# Mutating a minibinder against an Actinomycetota ribonuclease P protein

The target was the ribonuclease P protein component from Actinomycetota.

Target sequence: MSLIGRLHYRRDFDNLRINGKKVKRGFLSVAFNPGDDFSDGVRVAFAIGRSVGGAVVRNRVKRRLREVFHQMINKQISIPSGDYLIRVFPGAENKSFTCLTQTLEKIVEDLRKDIGSRGY

Starting binder sequence: NKNKKRRRRIRRRLRNVRRSRRAIKRALAQGVKIDDDVAELIEDFDDALDALENADEDDLDELEEMLEDVEEQAYIAMFYMEEAMEEEEEEQ

Here is the predicted structure of the unmutated complex.
């Protein structure tokens, strides 16, 4: 069972553009919008251009990043609930799984700091 | 009767993604500047919509699967296009 869904609705992308927080670390840029009190899940969309590679390469990068999210959840790493649009830049296709994991963990940490000082 | 509702929903979703493509093309024709990787995302969206337009109209399962992918690509392309449009408005 996957706890990670996909962004489906135009309104969610609109909210992400208007209200979302943007964090960039190396080959990844993330726009994030927190979920409401009734949502506990993570929903993800990937923006990966052809400069990263052909369709097979881009789908592999997408799969590996989804697996990083899954492993963070399985390790009980606190991932902010909400919507993530992940923009992937050239170079990501050559990174180790460890490098992808470390990069995404730093982005999640940045997002937690920016979401707010309340509840610490 | 059940297929009538599915076909109506498919047609509505298809109209929506066609509208997104037209909006992107209008923005490009008006001279909105985008970087190369956003242009690549738009090209992927355009290619995916073309494939959907040529798909078997009677294979509703396939159409719905393709629509899900095309809709995601449309909204991603619109996200970055609209971001670019807002940046140009600030410069003017």

All structures and binding outcomes here are predictions from modelling, not measurements.

## Asp35Thr + Glu40Gln + Glu43Asp + Glu72Phe

In the starting binder, Asp35 formed a salt bridge with target Arg87, and Glu43 formed one with target Arg50. Glu40 lay against target Gly49, Arg50 and Ser51, hydrogen bonding to the latter two, while Glu72 only grazed target Arg6, Val44, Ala45 and Phe46.

Predicted binding was far weaker, and the starting design remained the running best. The mutant could not be placed reliably on the target. Removing several negative charges from an arginine-rich interface may have been responsible, but no single mutation could be blamed.

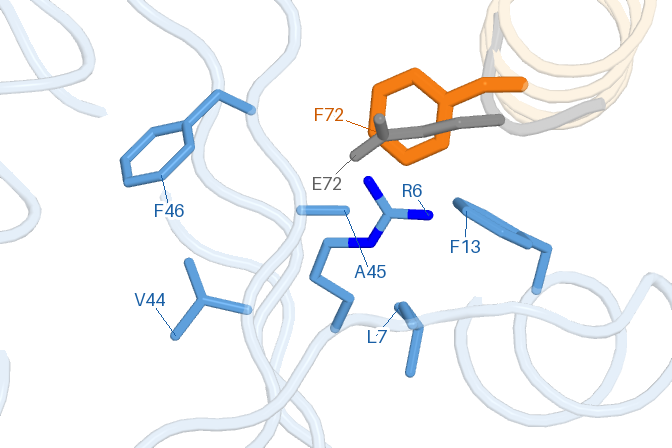
Glu72Phe near target Arg6, Val44, Ala45 and Phe46, with the old side chain in gray, the new one in orange and target residues in blue. Here and below, any dashes link polar atoms that lie close in one sampled model; some don't hold up in repeat predictions, and the text doesn't count them.

## Phe79Val

Phe79, on the binder's third helix, rested against target Leu16, Arg17 and Leu85.

Computed binding went down with valine, so the mutation was dropped. Val79 kept Arg17 and Leu85 and touched target Phe13, but no longer reached Leu16. Binder Glu40 and Tyr75 also lost contacts. A short, branched side chain probably covered this largely hydrophobic patch less well than an aromatic ring.

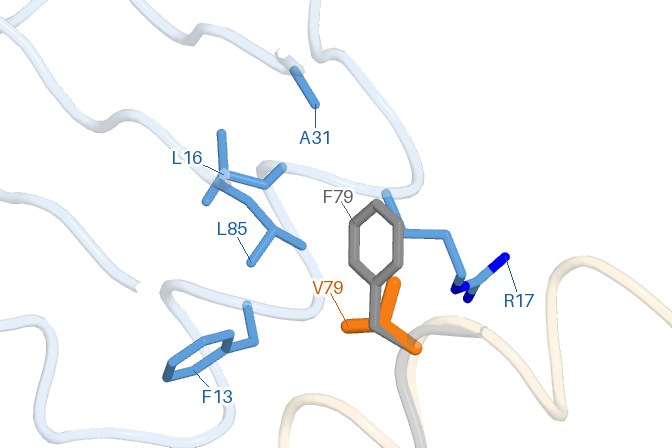
Phe79Val beside target Phe13, Leu16, Arg17 and Leu85.

## Asp37Phe

Asp37, on the binder's second helix, made a salt bridge with target Arg87.

This mutation was predicted to boost binding, and the mutant became the running best. Phe37 lay against target Ala47, Gly49 and Arg87, and binder Met78 picked up target Arg10. The gain came even though binder Asp35 also lost its bridge to Arg87 and Glu40 let go of target Ser51. Alanine and glycine leave room for a ring to approach the backbone, and arginine can lie along an aromatic face, so burying this surface probably outweighed the exposed charge pairs.

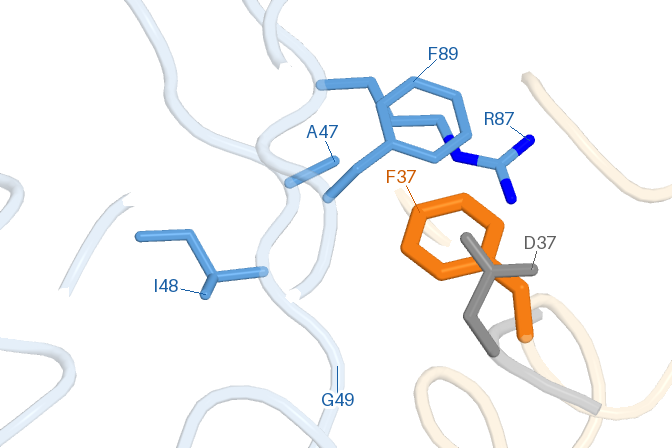
Asp37Phe beside target Ala47, Ile48, Gly49 and Arg87.

## Glu83Leu

Glu83, on the binder's third helix, touched target Arg17 and paired with target Lys22.

The modelled interaction was about the same, and the running best stayed as it was. Leu83 kept the Arg17 contact without the salt bridge, while binder Met78 lost target Arg10. The Lys22 pairing apparently contributed little, or leucine's nonpolar contact made up for it.

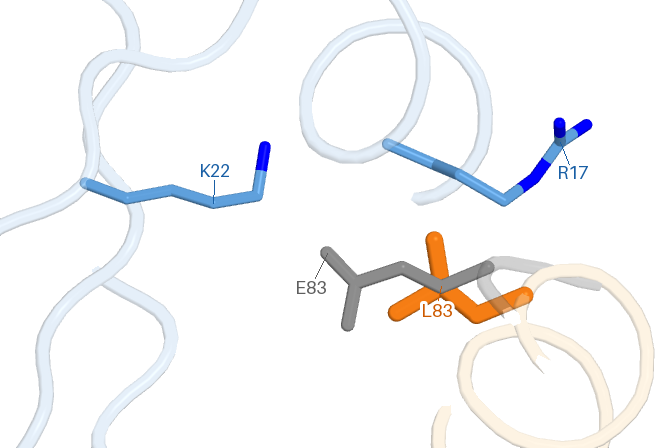
Glu83Leu next to target Arg17 and Lys22.

## Asp44Thr + Tyr80Gln + Glu82Asp + Glu86Ser

Binder Asp44 bridged target Arg50 and Arg58, and Tyr80 sat against target Ala47, Leu85 and Arg87. Glu82 paired with target Arg10 and Arg17, close to the like charge of target Asp14. Glu86 also paired with Arg17.

The mutant was a far poorer predicted binder and was discarded. Modelling gave no trustworthy arrangement of the complex. Removing two acids, shortening another and giving up a ring probably weakened several parts of the interface at once.

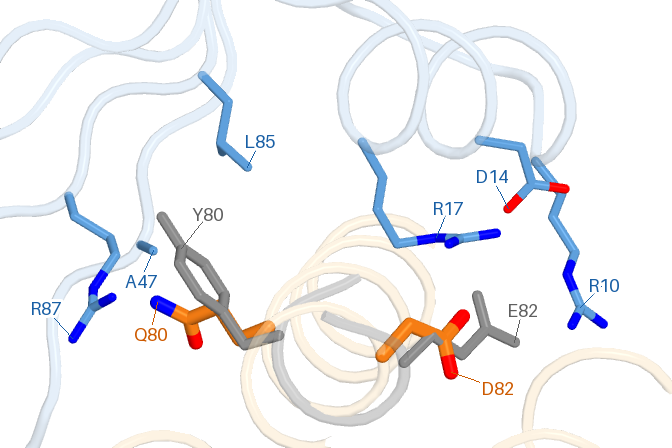
Glu82Asp and Tyr80Gln with target Arg10, Asp14, Arg17, Ala47, Leu85 and Arg87.

## Ile76Met + Met78Val + Phe79Tyr

These mutations all fell on the binder's third helix. Ile76 touched target Phe13, Ala47 and Leu85, Met78 touched target Arg10, and Phe79 covered target Leu16, Arg17 and Leu85.

The modelled interaction got stronger, and all three were carried into the new running best. Met76 added target Phe46 to its contacts, Tyr79 added Phe13, and binder Glu71 came against target His8. Val78 only brushed Arg10. A closer fit around Phe13 may have helped, although the mutations' separate effects were unknown.

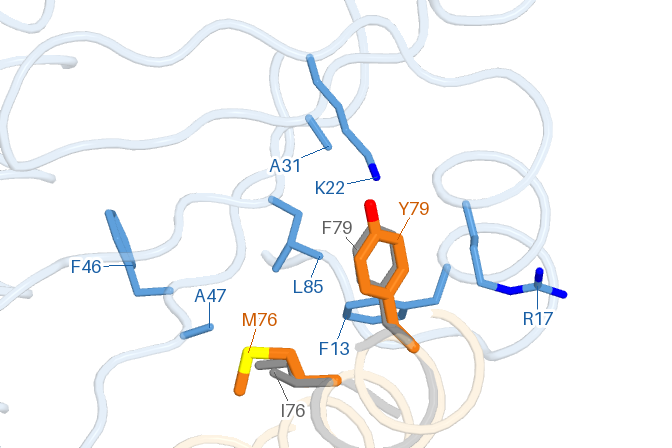
Phe79Tyr and Ile76Met among target Phe13, Arg17, Phe46, Ala47 and Leu85.

## Tyr75Asp + Tyr79Asp + Tyr80Glu

Binder Tyr75 lay along target His8, Tyr9, Arg10 and Phe13. Tyr79 covered target Phe13, Leu16, Arg17 and Leu85, while Tyr80 met target Ala47, Leu85 and Arg87.

Computed binding fell sharply, leaving the running best unchanged. No dependable binding geometry emerged. Despite the nearby arginines, acids probably could not replace these rings, since burying a carboxylate against leucine or phenylalanine strips it of water without giving it a partner.

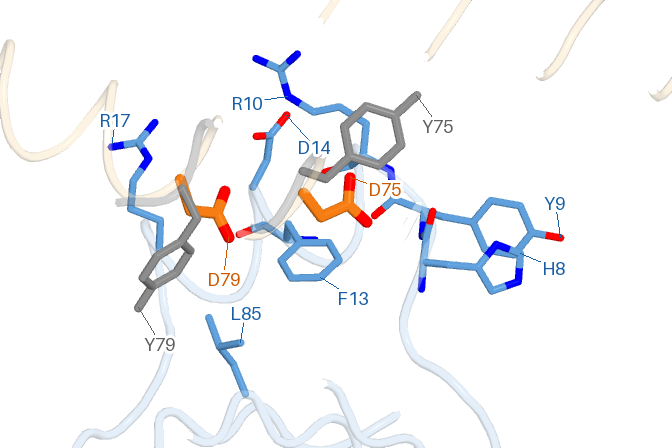
Tyr79Asp and Tyr75Asp laid onto the earlier design's pose, near target His8, Tyr9, Arg10, Phe13, Arg17 and Leu85.

## Ile42Val

Ile42, on the binder's second helix, had no persistent contact with the target.

Predicted binding was essentially unchanged, and the mutation was not kept. Val42 also stayed clear of the target, so trimming a methyl group here apparently mattered little.

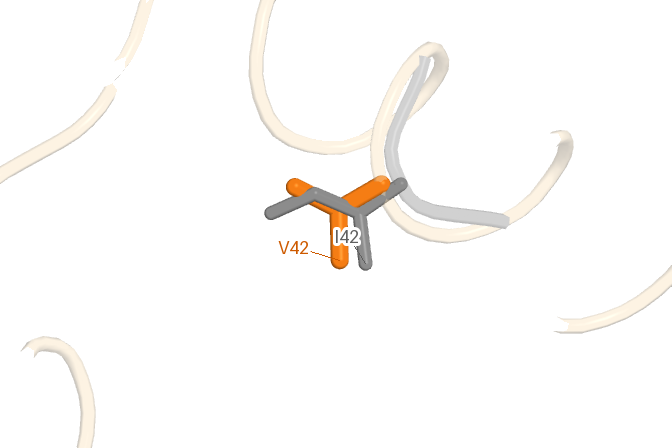
Ile42Val, with no target residue close enough to be drawn.

## Ser20Ile + Phe37Lys + Glu83Lys

Ser20, on the binder's first helix, grazed target Arg10. Binder Phe37 rested on target Ala47, Gly49 and Arg87, and Glu83 paired with target Lys22.

Together these mutations were predicted to diminish binding greatly, and none was retained. The mutant's position on the target was too uncertain to read contacts from. In the earlier pose, the new lysines would have faced target Arg87 and Lys22, so charge repulsion and the missing ring were plausible causes.

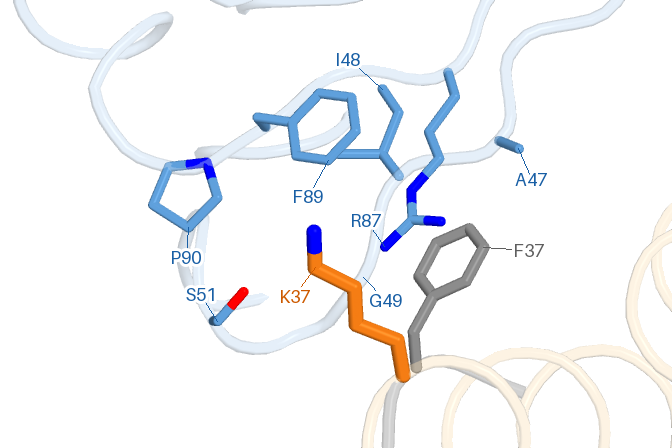
Phe37Lys laid onto the earlier design's pose, near target Ala47, Ile48, Gly49 and Arg87.

## Glu43Gln + Asp47Glu + Asp69Gly + Tyr75Met

Binder Glu43 and Asp47 both formed salt bridges with target Arg50, and Asp69 formed one with target Arg6. Tyr75 spanned target His8, Tyr9, Arg10 and Phe13.

Predicted binding was weaker, so the running best stood. Glu47 preserved its bridge, but Gln43 touched Arg50 without one and Gly69 lost Arg6. Met75 kept only Arg10 and Phe13, and binder Glu68 and Glu71 came away from His8. The lost charge pairs and the looser hold on the target's His8 loop could each have contributed.

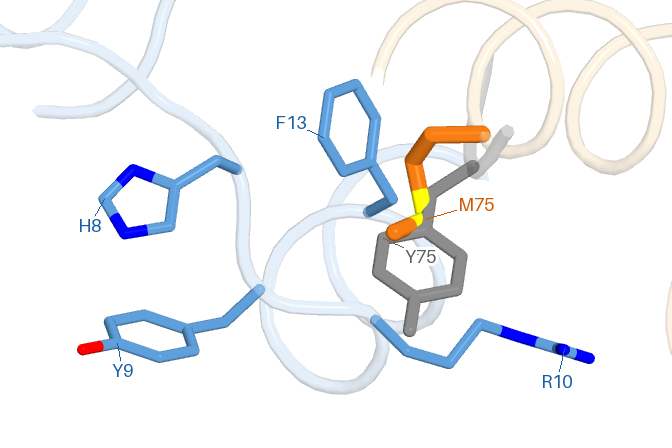
Tyr75Met beside target His8, Tyr9, Arg10 and Phe13.

## Asp35Glu + Met76Thr + Glu83Leu + Glu89Ala

Asp35, in a binder loop, had no lasting target contact at this stage, and neither did Glu89 on the third helix. Met76 touched target Phe13, Phe46, Ala47 and Leu85, while Glu83 paired with target Lys22.

Computed binding went up, making this mutant the running best. The longer Glu35 reached target Arg87 for a salt bridge, Leu83 leaned on target Arg17, and Ala89 remained away from the target. Thr76 kept only Ala47, and binder Tyr80 lost Leu85. However, binder Phe37 gained target Ile48 and Leu41 gained Ala47.

The smaller residue at 76 may have let the second helix settle closer, or the restored bridge may have helped. Glu83Leu had been neutral alone in an earlier design, and the other mutations were not isolated.

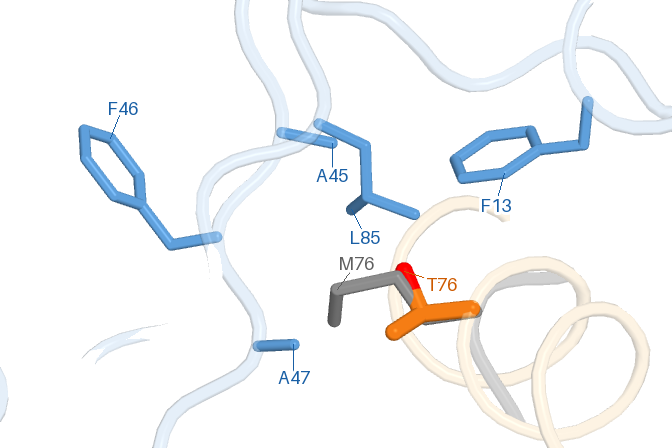
Met76Thr near target Phe13, Phe46, Ala47 and Leu85.

## Phe37Leu + Glu71Asp + Tyr75Trp + Leu83Ile

Binder Phe37 now covered target Ala47, Ile48, Gly49 and Arg87. Glu71 hydrogen bonded to target His8, Tyr75 ran from His8 to Phe13 of the target, and Leu83 touched target Arg17.

The modelled interaction got weaker, and the mutant was set aside. Leu37 retained only Arg87, and the shorter Asp71 scarcely reached His8. Trp75 hydrogen bonded to the His8 backbone and still met target Tyr9, Arg10 and Phe13, while Ile83 kept Arg17. The contacts suggested that reduced reach at 37 and 71 was the likelier cost.

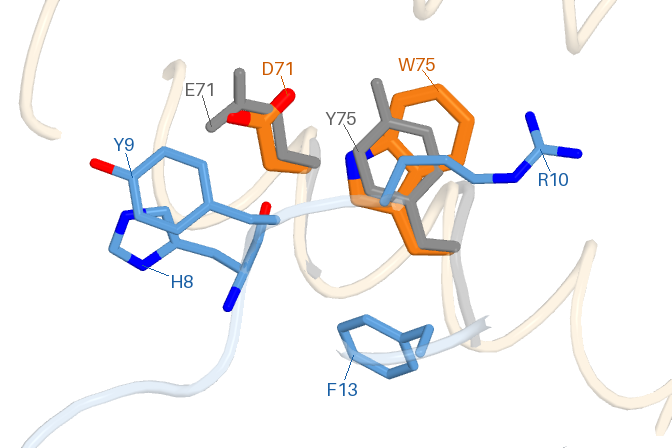
Tyr75Trp and Glu71Asp beside target His8, Tyr9, Arg10 and Phe13.

## Glu35Phe + Glu43Tyr + Glu71Leu

Each of these binder glutamates had a polar partner on the target. Glu35 paired with Arg87, Glu43 paired with Arg50, and Glu71 hydrogen bonded to His8.

The result was a poorer predicted binder, which did not replace the running best. Phe35 found no stable contact, Tyr43 lay against Arg50 without a salt bridge, and Leu71 only skimmed His8. Binder Glu68 and Tyr75 lost His8 too, while Glu72 switched its bridge from target Arg6 to Lys62. Unlike Phe37, these hydrophobic replacements seemed to bury too little surface to repay the polar interactions they removed.

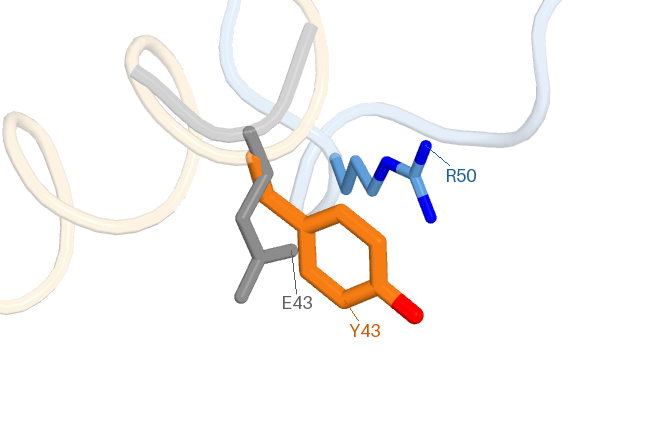
Glu43Tyr next to target Arg50.

## Thr76Ile + Tyr79Phe + Glu82Gly

Binder Thr76 touched target Ala47, and Tyr79 covered target Leu16, Arg17 and Leu85. Glu82 bridged target Arg10 and Arg17, near target Asp14.

Computed binding dropped, and the running best was retained. Ile76 added target Phe13 and Leu85, and Phe79 kept the tyrosine's contacts. Gly82 lost both bridges, however, and binder Glu71 lost target His8. The missing bridges, along with glycine's tendency to destabilize helices, may have outweighed the extra hydrophobic contact.

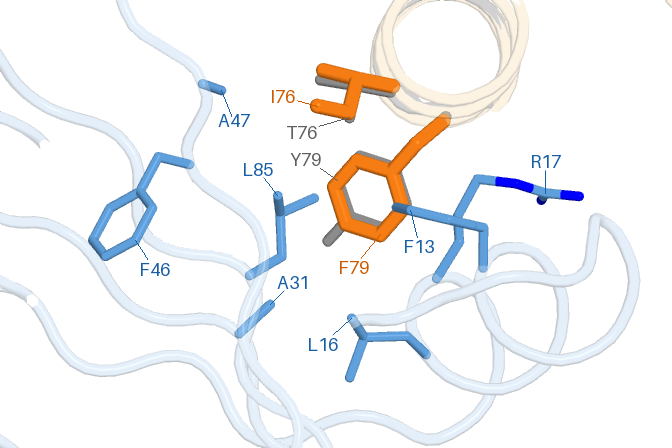
Tyr79Phe and Thr76Ile among target Phe13, Leu16, Arg17, Ala47 and Leu85.

## Phe37Ala + Thr76Ile + Glu82Gly + Leu83Glu

Binder Phe37 lay across target Ala47, Ile48, Gly49 and Arg87, and Thr76 also met Ala47. Glu82 paired with target Arg10 and Arg17, while Leu83 rested on Arg17.

Predicted binding was much weaker, so these mutations were dropped as well. Ala37 made only glancing contact with Arg87, Gly82 again lost its bridges, and binder Glu68 and Glu71 left target His8. Ile76 added target Phe13, Phe46 and Leu85, and Glu83 regained target Lys22, but these did not compensate. The preceding mutant shared Thr76Ile and Glu82Gly, so the steeper fall pointed toward the missing ring at 37, though positions 79 and 83 also differed.

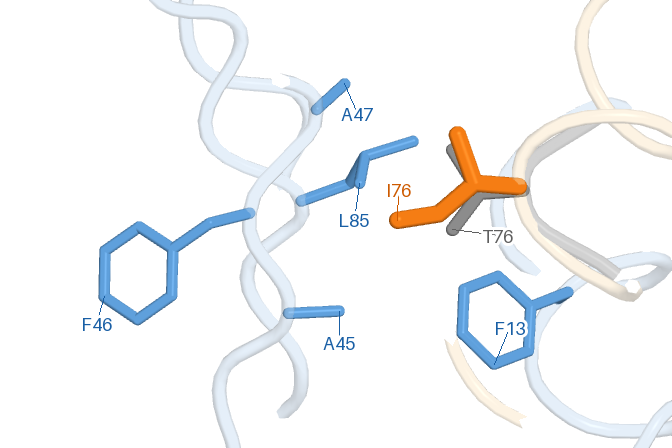
Thr76Ile near target Phe13, Phe46, Ala47 and Leu85.

## Glu40Asp

Glu40, on the binder's second helix, sat against target Gly49 and Arg50 and hydrogen bonded to the Arg50 backbone.

Computed binding held about level, and Glu40 was kept. Asp40 made the same contacts, suggesting that either acid was long enough to reach this target loop.

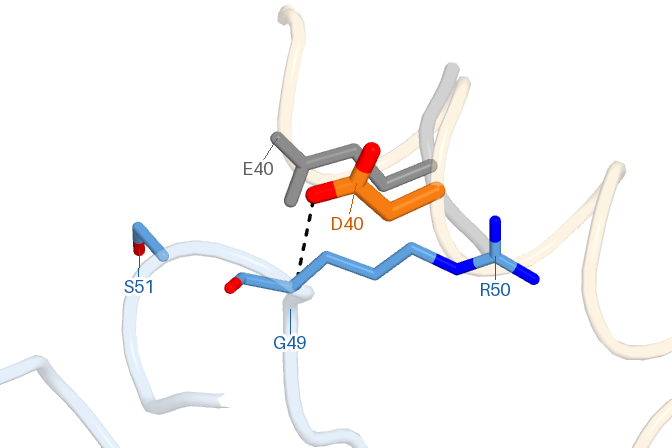
Glu40Asp beside target Gly49, Arg50 and Ser51.

## The final design and what this target wants

The best design overall differed from the start by Asp35Glu + Asp37Phe + Ile76Thr + Met78Val + Phe79Tyr + Glu83Leu + Glu89Ala. It was a far stronger predicted binder, with a confidently modelled interface.

Final binder sequence: NKNKKRRRRIRRRLRNVRRSRRAIKRALAQGVKIEDFVAELIEDFDDALDALENADEDDLDELEEMLEDVEEQAYTAVYYMELAMEEEAEEQ

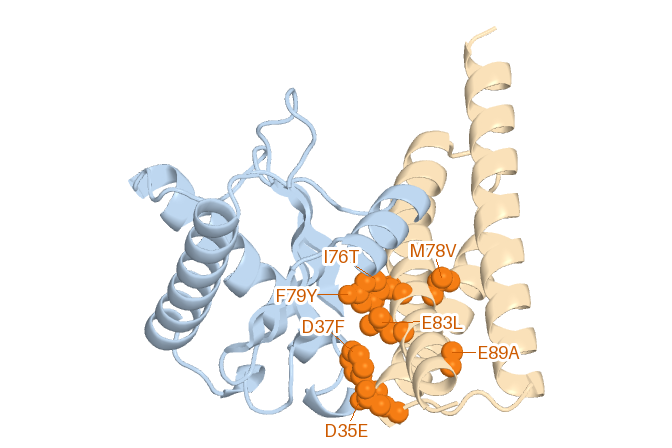
The whole final complex, with the target in pale blue, the binder in pale orange and side chains that differ from the start as orange spheres.

The predictions favored aromatic rings on the target's nonpolar patches, surrounded by acids facing its arginines. Single mutations gave the clearest evidence: phenylalanine beat aspartate at binder position 37, over target Ala47 to Gly49 and Arg87, and beat valine at 79, over target Leu16, Arg17 and Leu85. Tyrosine also suited 79. Binder Tyr75, along target His8 to Phe13, and Tyr80, against target Ala47 and Arg87, completed the aromatic set, though they were changed only in combinations.

Around these rings, the favored design placed binder Glu35 at target Arg87, and Glu43, Asp44 and Asp47 at target Arg50, with Asp44 also reaching Arg58. Binder Asp69 and Glu72 paired with target Arg6, and Glu71 hydrogen bonded to target His8. Binder Glu82 and Glu86 held target Arg17, with Glu82 also bridging Arg10. There was latitude at binder position 40 for either acid, at 42 for valine and at 83 for glutamate or leucine, and a small threonine sufficed at 76.

The predictions argued against shrinking the rings or replacing them with charges, putting lysines opposite basic target residues, and stripping away several acids at once. Added hydrophobic bulk was favored most clearly where, as at binder position 37, it had target surface to cover.